Mutating a helical minibinder against ribosomal protein uS15

The binder covers a mostly helical surface of small ribosomal subunit protein uS15, where exposed hydrophobic side chains lie among charged and polar ones. It is an 82-residue minibinder that meets this surface with its first two helices.

Target sequence: MGRMHAPGKGLSQSALPYRRSVPTWLKLASDDVKEQIYKLAKKGLTPSQIGVILRDSHGVAQVRFVTGNKILRILKSKGLAPDLPEDLYHLIKKAVAVRKHLERNRKDKDAKFRLILIESRIHRLARYYKTKRVLPPNWKYESSTASALVA

Starting binder: SGKRRRRRRRQRRMLRKFERVLRFILRRARRRGGRLTRREREEAREEAYDVMDYMIDLMGDDADEDFIEEMLRLIRRFLRRL

Here is the predicted structure of the unmutated complex.
Amino acid sequence: MGRMHAPGKGLSQSALPYRRSVPTWLKLASDDVKEQIYKLAKKGLTPSQIGVILRDSHGVAQVRFVTGNKILRILKSKGLAPDLPEDLYHLIKKAVAVRKHLERNRKDKDAKFRLILIESRIHRLARYYKTKRVLPPNWKYESSTASALVA
Amino acid sequence: SGKRRRRRRRQRRMLRKFERVLRFILRRARRRGGRLTRREREEAREEAYDVMDYMIDLMGDDADEDFIEEMLRLIRRFLRRL
């Protein structure tokens, strides 16, 4: 399923409609912490890796609630994360929902197989978008941080 | 060697998982108890190949030529049952 992707037309801050304000918990963070997030993302680190580094290296009070999900939101607001094509977004959303269901219902083998099918479709579609340069060539679906991609 | 033995065990686990996923695709496609339409068969076939490609990528270097041939044998058996 190859769908036209819109972000190839002016990628700066056009995907972030509410850029005038930041989350309340981030308003108290130092500019130094924010700059570290941007620098680590530019080095290719994932939001989860960035979170670990910040909590290991900086004052816990400023980063206490900083998770990979919130770091991804910060990066999206600055335009440092790629926009997901709509069809890939919906597949990942479906995978997150099935995975959440499996956390509550570990005996549901049909859902387990259904998740494998969804993840294989995500894999194929991501590869397609990498060949079209809609996604970075090093983009990777990770189930551990997928909820942040579609939150 | 120990590295080769570990690779074979990983291959066998993935082949068993692949076979179970293929049976799930077939069961799901036949849920309504009738013959599959041409479109339904094409979709099931596409799903099977998507899973194979995904599992080959997950295996990385452990996906040798023999492993891929075994996956293809499972696909051919699956296609005959569609």
């Amino acid at each position: 399923m190859g769908r036209m992707h819109a972000p190839g037309k002016g990628l700066s801050q056009s995907a972030l409609p509410y850029r005038r304000s930041v989350p309340t918990w981030l308003k108290l963070a130092s500019d130094d912490v924010k700059e570290q997030i941007y620098k680590l993302a530019k080095k290719g680190l994932t939001p989860s890796q960035i979170g670990v580094i910040l909590r290991d290296s900086h004052g816990v009070a400023q980063v206490r609630f900083v998770t990979g999900n919130k770091i991804l939101r910060i990066l999206k607001s600055k335009g440092l994360a790629p926009d997901l094509p709509e069809d890939l977004y919906h597949l990942i959303k479906k995978a997150v929902a099935v995975r959440k269901h499996l956390e509550r219902n570990r005996k549901d083998k049909d859902a387990k197989f259904r998740l494998i099918l969804i993840e294989s479709r995500i894999h194929r579609l991501a590869r397609y978008y990498k060949t079209k340069r809609v996604l970075p060539p090093n983009w990777k679906y990770e189930s551990s941080t997928a909820s942040a991609l579609v939150a | 060697s120990g590295k080769r033995r570990r690779r074979r065990r990983r291959q066998r686990r993935m082949l068993r998982k692949f076979e179970r996923v293929l049976r799930f695709i077939l069961r799901r496609a036949r849920r309504r108890g009738g013959r599959l339409t041409r479109r339904e068969r094409e979709e099931a076939r596409e799903e099977a190949y998507d899973v194979m490609d995904y599992m080959i990528d997950l295996m990385g270097d452990d996906a040798d030529e023999d492993f891929i041939e075994e996956m293809l044998r499972l696909i051919r058996r699956f296609l005959r049952r569609l």

Every structure and binding verdict here comes from computation, not measurement. Each mutant is made from, and compared with, the working design, meaning the best so far. Mutations always refer to the binder.

1. Problem: Val21 in helix 1 rests on the target's Phe113 and Ile116, and Tyr54 in helix 2 on its Glu119, Ser120 and His123. Does p.Val21Glu/p.Tyr54Phe undermine what the working design already does well? Solution: Yes, predicted binding falls sharply, and the mutant is dropped. No reliable bound arrangement emerges. A charge against hydrophobic residues is a plausible cause, though losing the tyrosine hydroxyl may also matter.

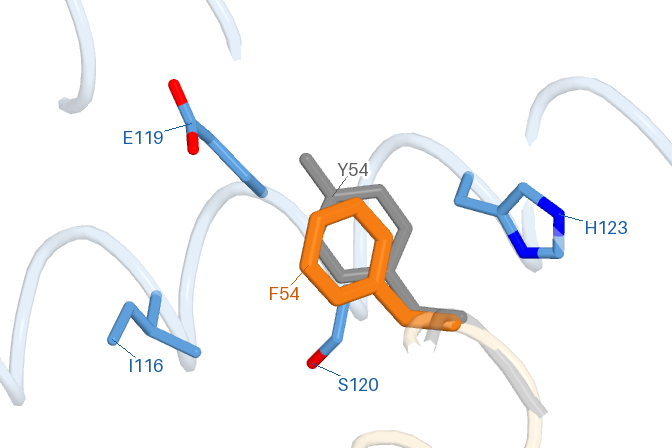
The p.Tyr54Phe mutation is overlaid on the earlier pose, with the old side chain gray, the new one orange, and target Ile116, Glu119, Ser120 and His123 blue. Dashes in these pictures mark polar contacts in a single prediction; some don't hold up in repeat predictions, and the text doesn't count them.

2. Problem: In helix 1, Phe24 lies against target Asp110, Phe113 and Leu117, while Arg27 forms a salt bridge with that aspartate. Does p.Phe24His/p.Arg27Gln affect binding? Solution: It seems to: modelled binding weakens greatly, so neither mutation is kept. The binder's placement becomes uncertain. Histidine is smaller and more polar than phenylalanine, and glutamine is uncharged, so both packing and charge pairing may suffer.

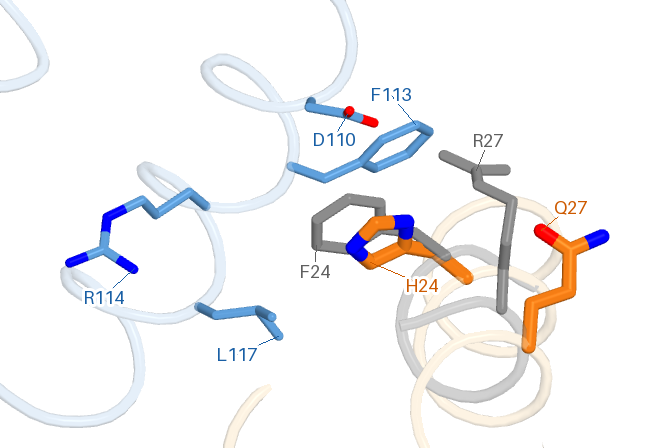
The p.Phe24His/p.Arg27Gln mutations appear with target Asp110, Phe113, Arg114 and Leu117.

3. Problem: Val21 sits against target Phe113 and Ile116, and Asp57 in helix 2 touches and hydrogen-bonds to target His123. Does p.Val21Leu/p.Asp57Glu do anything to binding at all? Solution: Yes, it is predicted to weaken it severely, and the working design stands. No convincing complex forms. Both mutations preserve chemical character but add a carbon, which suggests that at least one site is sensitive to shape.

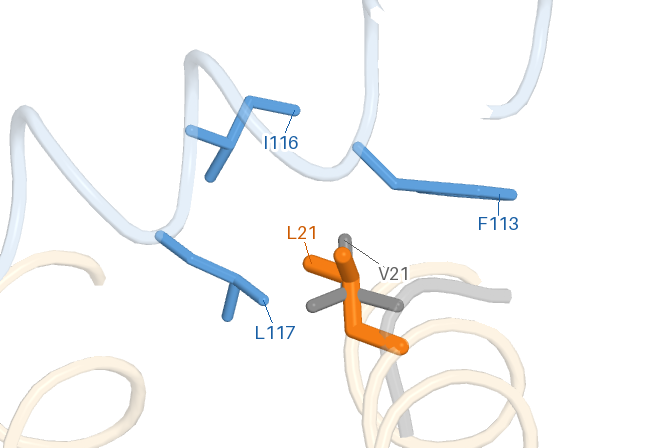
The p.Val21Leu mutation appears with target Phe113, Ile116 and Leu117.

4. Problem: Glu47 in helix 2 grazes target Leu117, while Tyr54 covers target Glu119, Ser120 and His123. Is p.Glu47Leu/p.Tyr54Leu likely to hurt the interaction? Solution: Yes, it is expected to hurt it badly, and the mutant is set aside. Its contacts cannot be assigned with confidence. Leucine may be a poor substitute for tyrosine's broad ring and polar tip, although position 47 could share the blame.

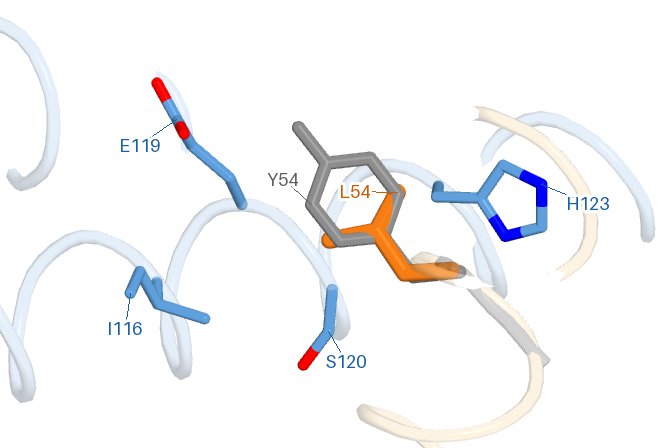
Overlaid on the earlier pose, p.Tyr54Leu appears with target Ile116, Glu119, Ser120 and His123.

5. Problem: Val51 in helix 2 lightly touches target Ile116, Leu117 and Ser120, a turn from where Tyr54 meets that serine. Is p.Val51Asn/p.Tyr54Lys a better, worse or equivalent binder? Solution: A far worse one, by prediction, and it is discarded. It finds no dependable position. Asparagine brings polarity toward hydrophobic residues and lysine replaces a ring with a flexible, charged chain; either could spoil the fit.

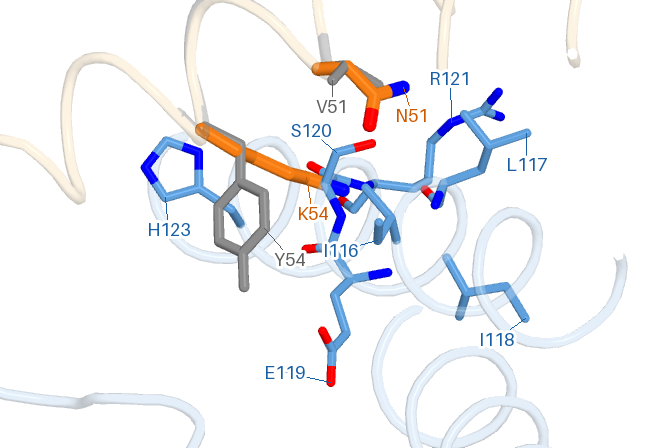
Overlaid on the earlier pose, p.Val51Asn/p.Tyr54Lys appears with target Ile116 through Arg121 and His123.

6. Problem: Ile25 in helix 1 presses on target Leu117, which Val51 only brushes. Does p.Ile25Tyr/p.Val51Trp damage the interface? Solution: Yes, computed binding suffers heavily, so both original residues stay. There is no trustworthy complex to inspect, but two bulky aromatics probably need more room than exists around the target's leucine.

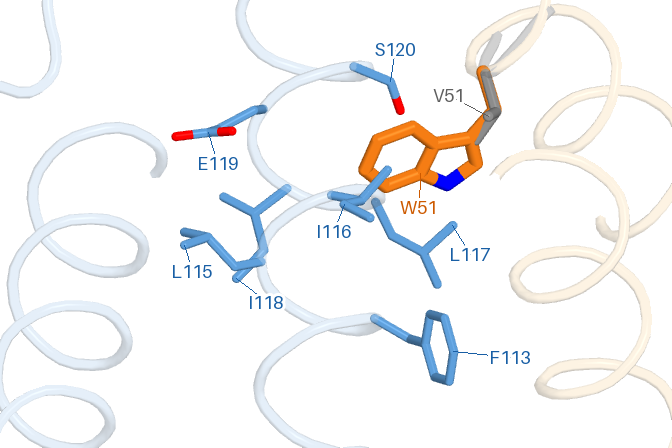
Overlaid on the earlier pose, p.Val51Trp appears with target Phe113 and Leu115 through Ser120.

7. Problem: Lys17 in helix 1 skims target Ile116, and Glu46 in helix 2 forms a salt bridge with target Arg124. Does p.Lys17Val/p.Glu46Gln undermine the working design? Solution: No, predicted binding keeps pace, though the mutant is not adopted. Val17 skims the same isoleucine, Gln46 scarcely reaches the arginine, and binder Asp50 loses its salt bridge to target Arg121. These charge pairs may contribute little, as is common near solvent.

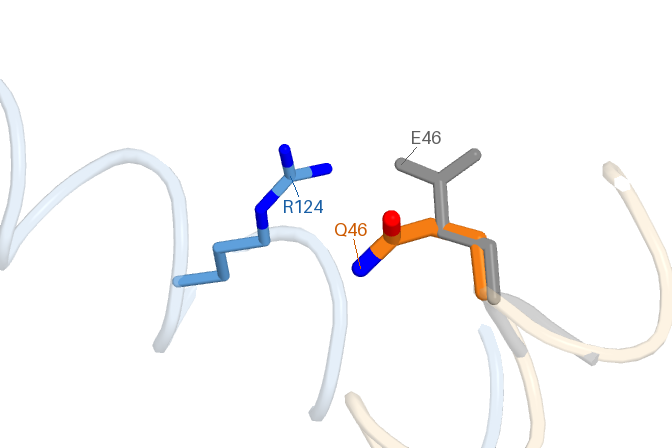
The p.Glu46Gln mutation appears with target Arg124.

8. Problem: Arg20 in helix 1 leans on target Phe113, and Val51 makes slight contact with target Ile116, Leu117 and Ser120. Does p.Arg20Trp/p.Val51Tyr affect binding? Solution: It seems to: modelled binding is much weaker, and the pair is rejected. No clear binding mode remains. Crowding by a ring at position 51 would also fit mutant 6, but neither mutant isolates that effect.

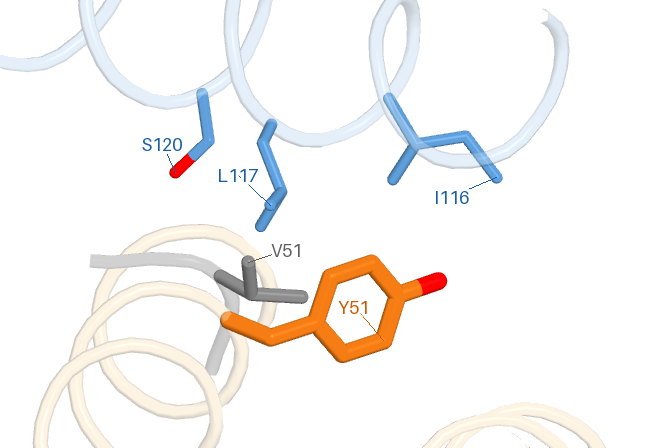
The p.Val51Tyr mutation appears with target Ile116, Leu117 and Ser120.

9. Problem: Glu47 just reaches target Leu117, and Tyr54 spans target Glu119, Ser120 and His123. Does p.Glu47Phe/p.Tyr54Asn do anything to binding? Solution: Yes, it greatly weakens predicted binding, and nothing is carried forward. The binder cannot be placed reliably. Asparagine can form hydrogen bonds but probably covers too little surface, and the added ring at 47 may bring its own cost.

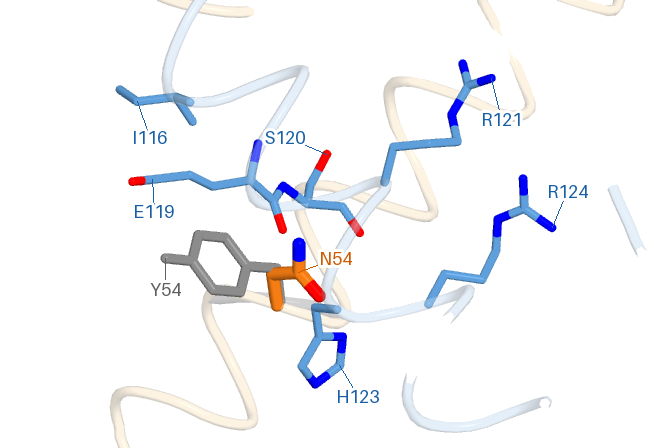
Overlaid on the earlier pose, p.Tyr54Asn appears with target residues including Glu119, Ser120 and His123.

10. Problem: Phe24 contacts target Asp110, Phe113 and Leu117, while Glu46 pairs with target Arg124. Is p.Phe24Glu/p.Glu46Gly likely to hurt the interaction? Solution: Yes, a large loss is expected, so the working design remains. The mutant has no well-defined bound position. Glutamate likely sacrifices hydrophobic packing and repels the target's aspartate, while glycine may loosen helix 2.

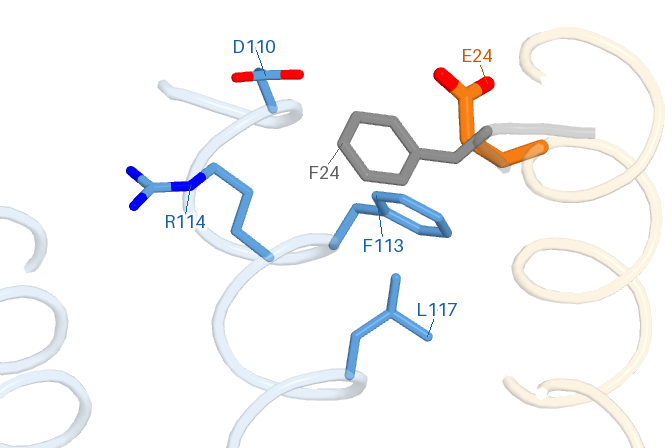
The p.Phe24Glu mutation appears with target Asp110, Phe113, Arg114 and Leu117.

11. Problem: Phe24 nestles against target Asp110, Phe113 and Leu117, and Asp53 in helix 2 forms a salt bridge with target Arg127. Is p.Phe24Tyr/p.Asp53Asn better, worse or equivalent? Solution: It is a better predicted binder and becomes the working design. Tyr24 keeps the same partners, while Asn53 gives up the salt bridge and grazes target His123. Tyrosine preserves the ring and adds a hydroxyl that may suit the patch's polar edge, but the contacts neither explain the gain nor assign it to one mutation.

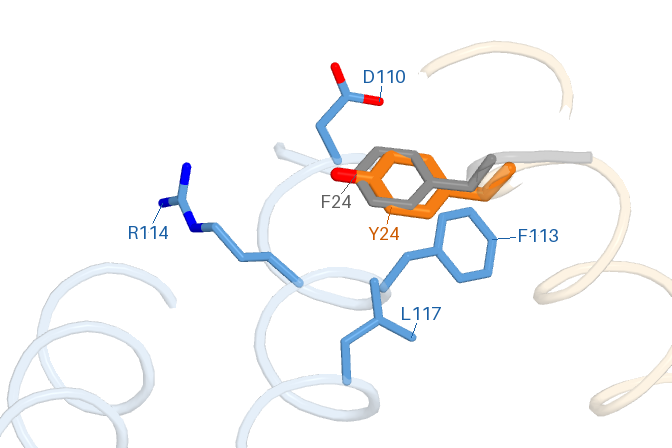
The p.Phe24Tyr mutation appears with target Asp110, Phe113, Arg114 and Leu117.

12. Problem: Glu47 now brushes target Leu117 and Arg121, and Tyr54 still covers target Glu119, Ser120 and His123. Does p.Glu47Tyr/p.Tyr54Val undermine what the working design does well? Solution: Yes, computed binding drops steeply, and the mutant is abandoned. No credible complex emerges. Short, branched valine probably cannot match the ring's reach, though the loss of Glu47 again clouds the interpretation.

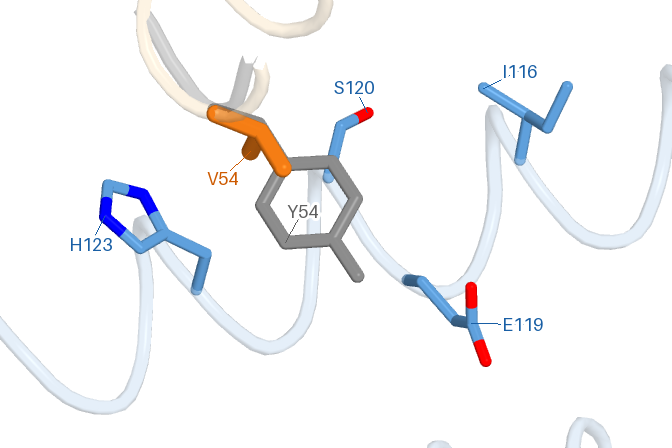
Overlaid on the earlier pose, p.Tyr54Val appears with target Ile116, Glu119, Ser120 and His123.

13. Problem: Glu43 in helix 2 has no lasting target contact, whereas Tyr54 lies across target Glu119, Ser120 and His123. Does p.Glu43Gln/p.Tyr54Leu affect binding? Solution: It seems to: predicted binding is far weaker, and neither mutation stays. The bound geometry is unresolved. With Glu47 intact and the other mutation outside the contact surface, this points more directly to a need for Tyr54.

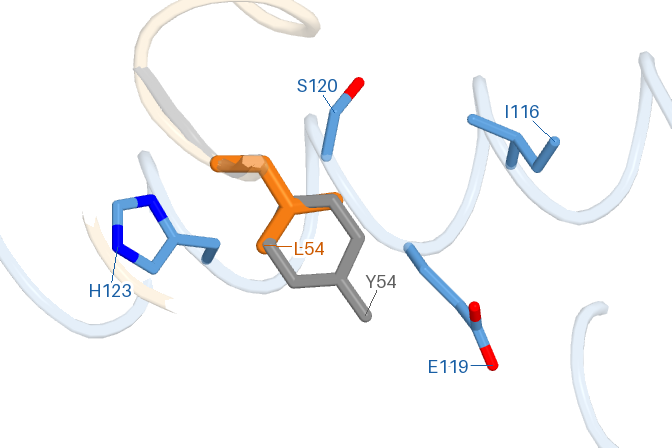
Overlaid on the earlier pose, p.Tyr54Leu appears with target Ile116, Glu119, Ser120 and His123.

14. Problem: Tyr24 rests on target Asp110, Phe113 and Leu117, and Asp50 in helix 2 lies against target Arg124 in a salt bridge. Does p.Tyr24Ile/p.Asp50Asn do anything to binding? Solution: Yes, it weakens modelled binding drastically and is not retained. No firm placement is found. Removing a ring from one helix and a charge from the other may loosen both ends of the interface.

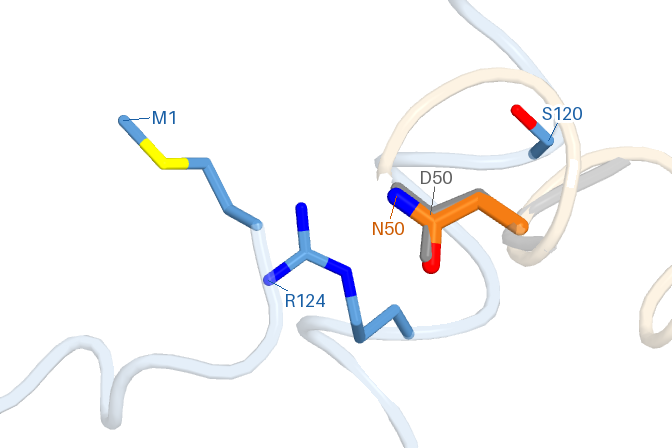
Overlaid on the earlier pose, p.Asp50Asn appears with target Met1, Ser120 and Arg124.

15. Problem: Arg20 touches target Phe113, and Asp50 pairs with target Arg124. Is p.Arg20Phe/p.Asp50Val likely to hurt the interaction? Solution: Yes, the predicted harm is large, and the working design is unchanged. The new contacts are too uncertain to read. Valine cannot form the salt bridge, a loss shared with mutant 14, but a rigid ring at 20 may also fit poorly.

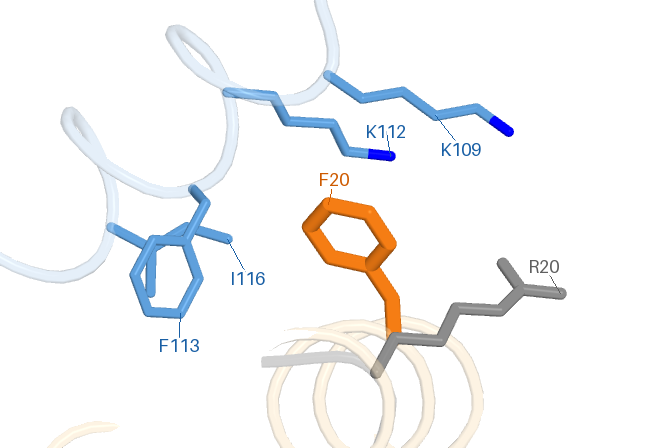
The p.Arg20Phe mutation appears with target Lys109, Lys112, Phe113 and Ile116.

16. Problem: Arg20 lies on target Phe113, while Asp66 in helix 3 makes no consistent target contact. Does p.Arg20Gln/p.Asp66Glu damage the interface? Solution: No, binding is predicted to benefit, and both mutations join the working design. Gln20 keeps the phenylalanine contact, and Glu66 gains no steady partner. Glutamine may preserve packing while removing positive charge near target Lys109 and Lys112, but the contacts do not explain the gain, and Glu66 could contribute.

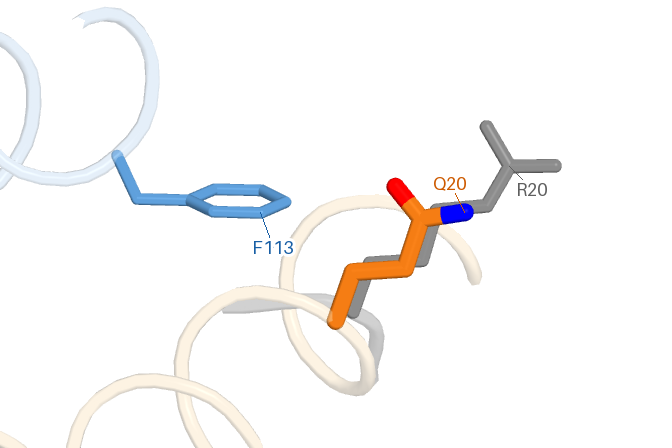
The p.Arg20Gln mutation appears with target Phe113.

17. Problem: Gln20 meets target Phe113, and Glu47 now sits against target Leu117. Is p.Gln20Thr/p.Glu47Met better, worse or equivalent? Solution: It is a much worse predicted binder and is dropped. Thr20 still meets the phenylalanine, but Met47 only grazes the leucine. Target Asp110 gains a hydrogen bond from binder Tyr24 and loses its salt bridge with binder Arg27, while binder Arg28 comes close to target Arg114. The lost bridge, looser packing and like-charge repulsion plausibly outweigh the new bond.

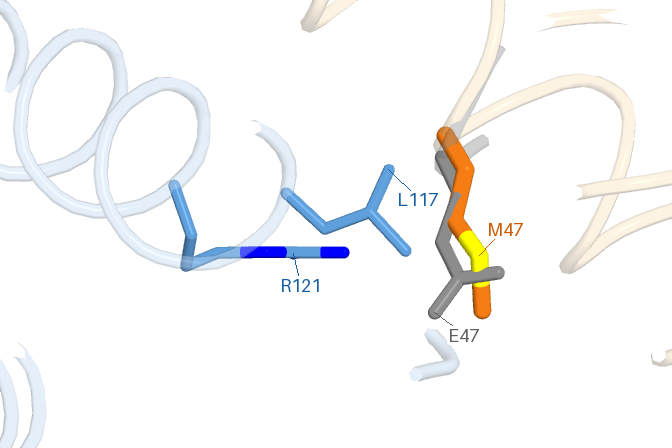
The p.Glu47Met mutation appears with target Leu117 and Arg121.

18. Problem: In helix 2, Met52 has no persistent target contact, and Asp57 touches and hydrogen-bonds to target His123. Does p.Met52Lys/p.Asp57Tyr undermine the working design? Solution: No, it builds on it: predicted binding improves, and both mutations are kept. Tyr57 lies against the histidine without the hydrogen bond, and Lys52 finds no regular target partner. A broad ring may suit histidine better than aspartate or the glutamate of mutant 3, though an indirect effect of Lys52 is possible.

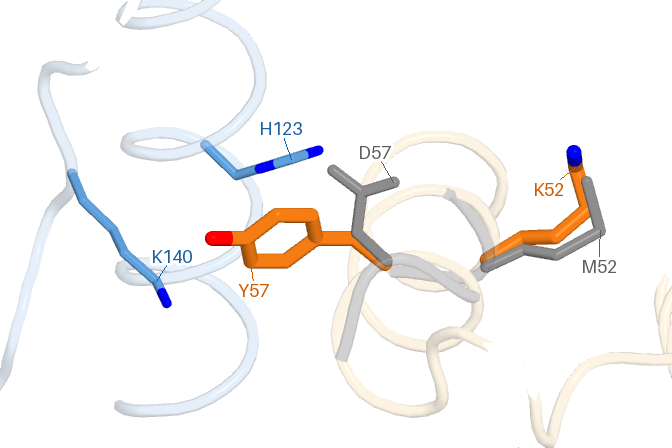
The p.Met52Lys/p.Asp57Tyr mutations appear with target His123 and Lys140.

The best design overall is mutant 18, which carries p.Arg20Gln/p.Phe24Tyr/p.Met52Lys/p.Asp53Asn/p.Asp57Tyr/p.Asp66Glu and is predicted to bind far better than the start.

Final binder: SGKRRRRRRRQRRMLRKFEQVLRYILRRARRRGGRLTRREREEAREEAYDVKNYMIYLMGDDADEEFIEEMLRLIRRFLRRL

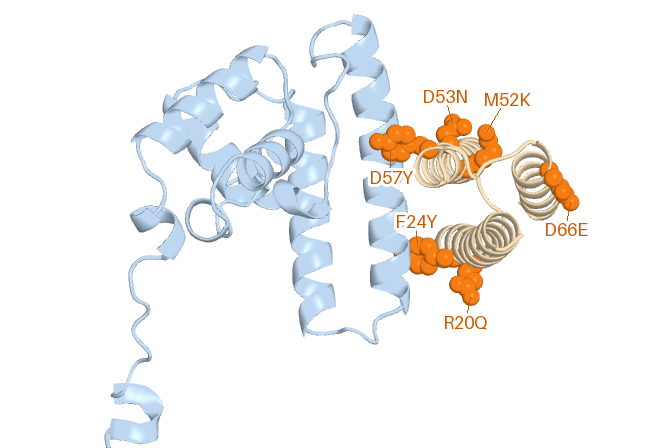
The final complex shows the target in pale blue and the binder in pale orange, with side chains that differ from the start as orange spheres.

What does this target want from a binder? On helix 1, the predictions favor close packing over target Phe113, Ile116 and Leu117, supplied by compact, hydrophobic Val21 and Ile25 and an aromatic ring at 24, tyrosine in the best design. Neutral Gln20 flanks this patch, and Arg27 pairs with target Asp110.

On helix 2, they favor Tyr54, which in the final complex covers target Glu119, Ser120 and His123 and hydrogen-bonds to the glutamate, with Tyr57 also against the histidine. Small Val51 fits against target Ile116, Glu47 lies on target Leu117, and acidic Asp50 bridges to target Arg121 and Arg124. The starting salt bridges from binder positions 46 and 53 appear dispensable.

The predictions argue against replacing Tyr54 or Glu47, putting charge or extra length at 21, placing bulky rings at 20, 25 or 51, shrinking the side chain at 24, and neutralizing Asp50. Because every mutant changes two residues, each preference for a single position remains an inference.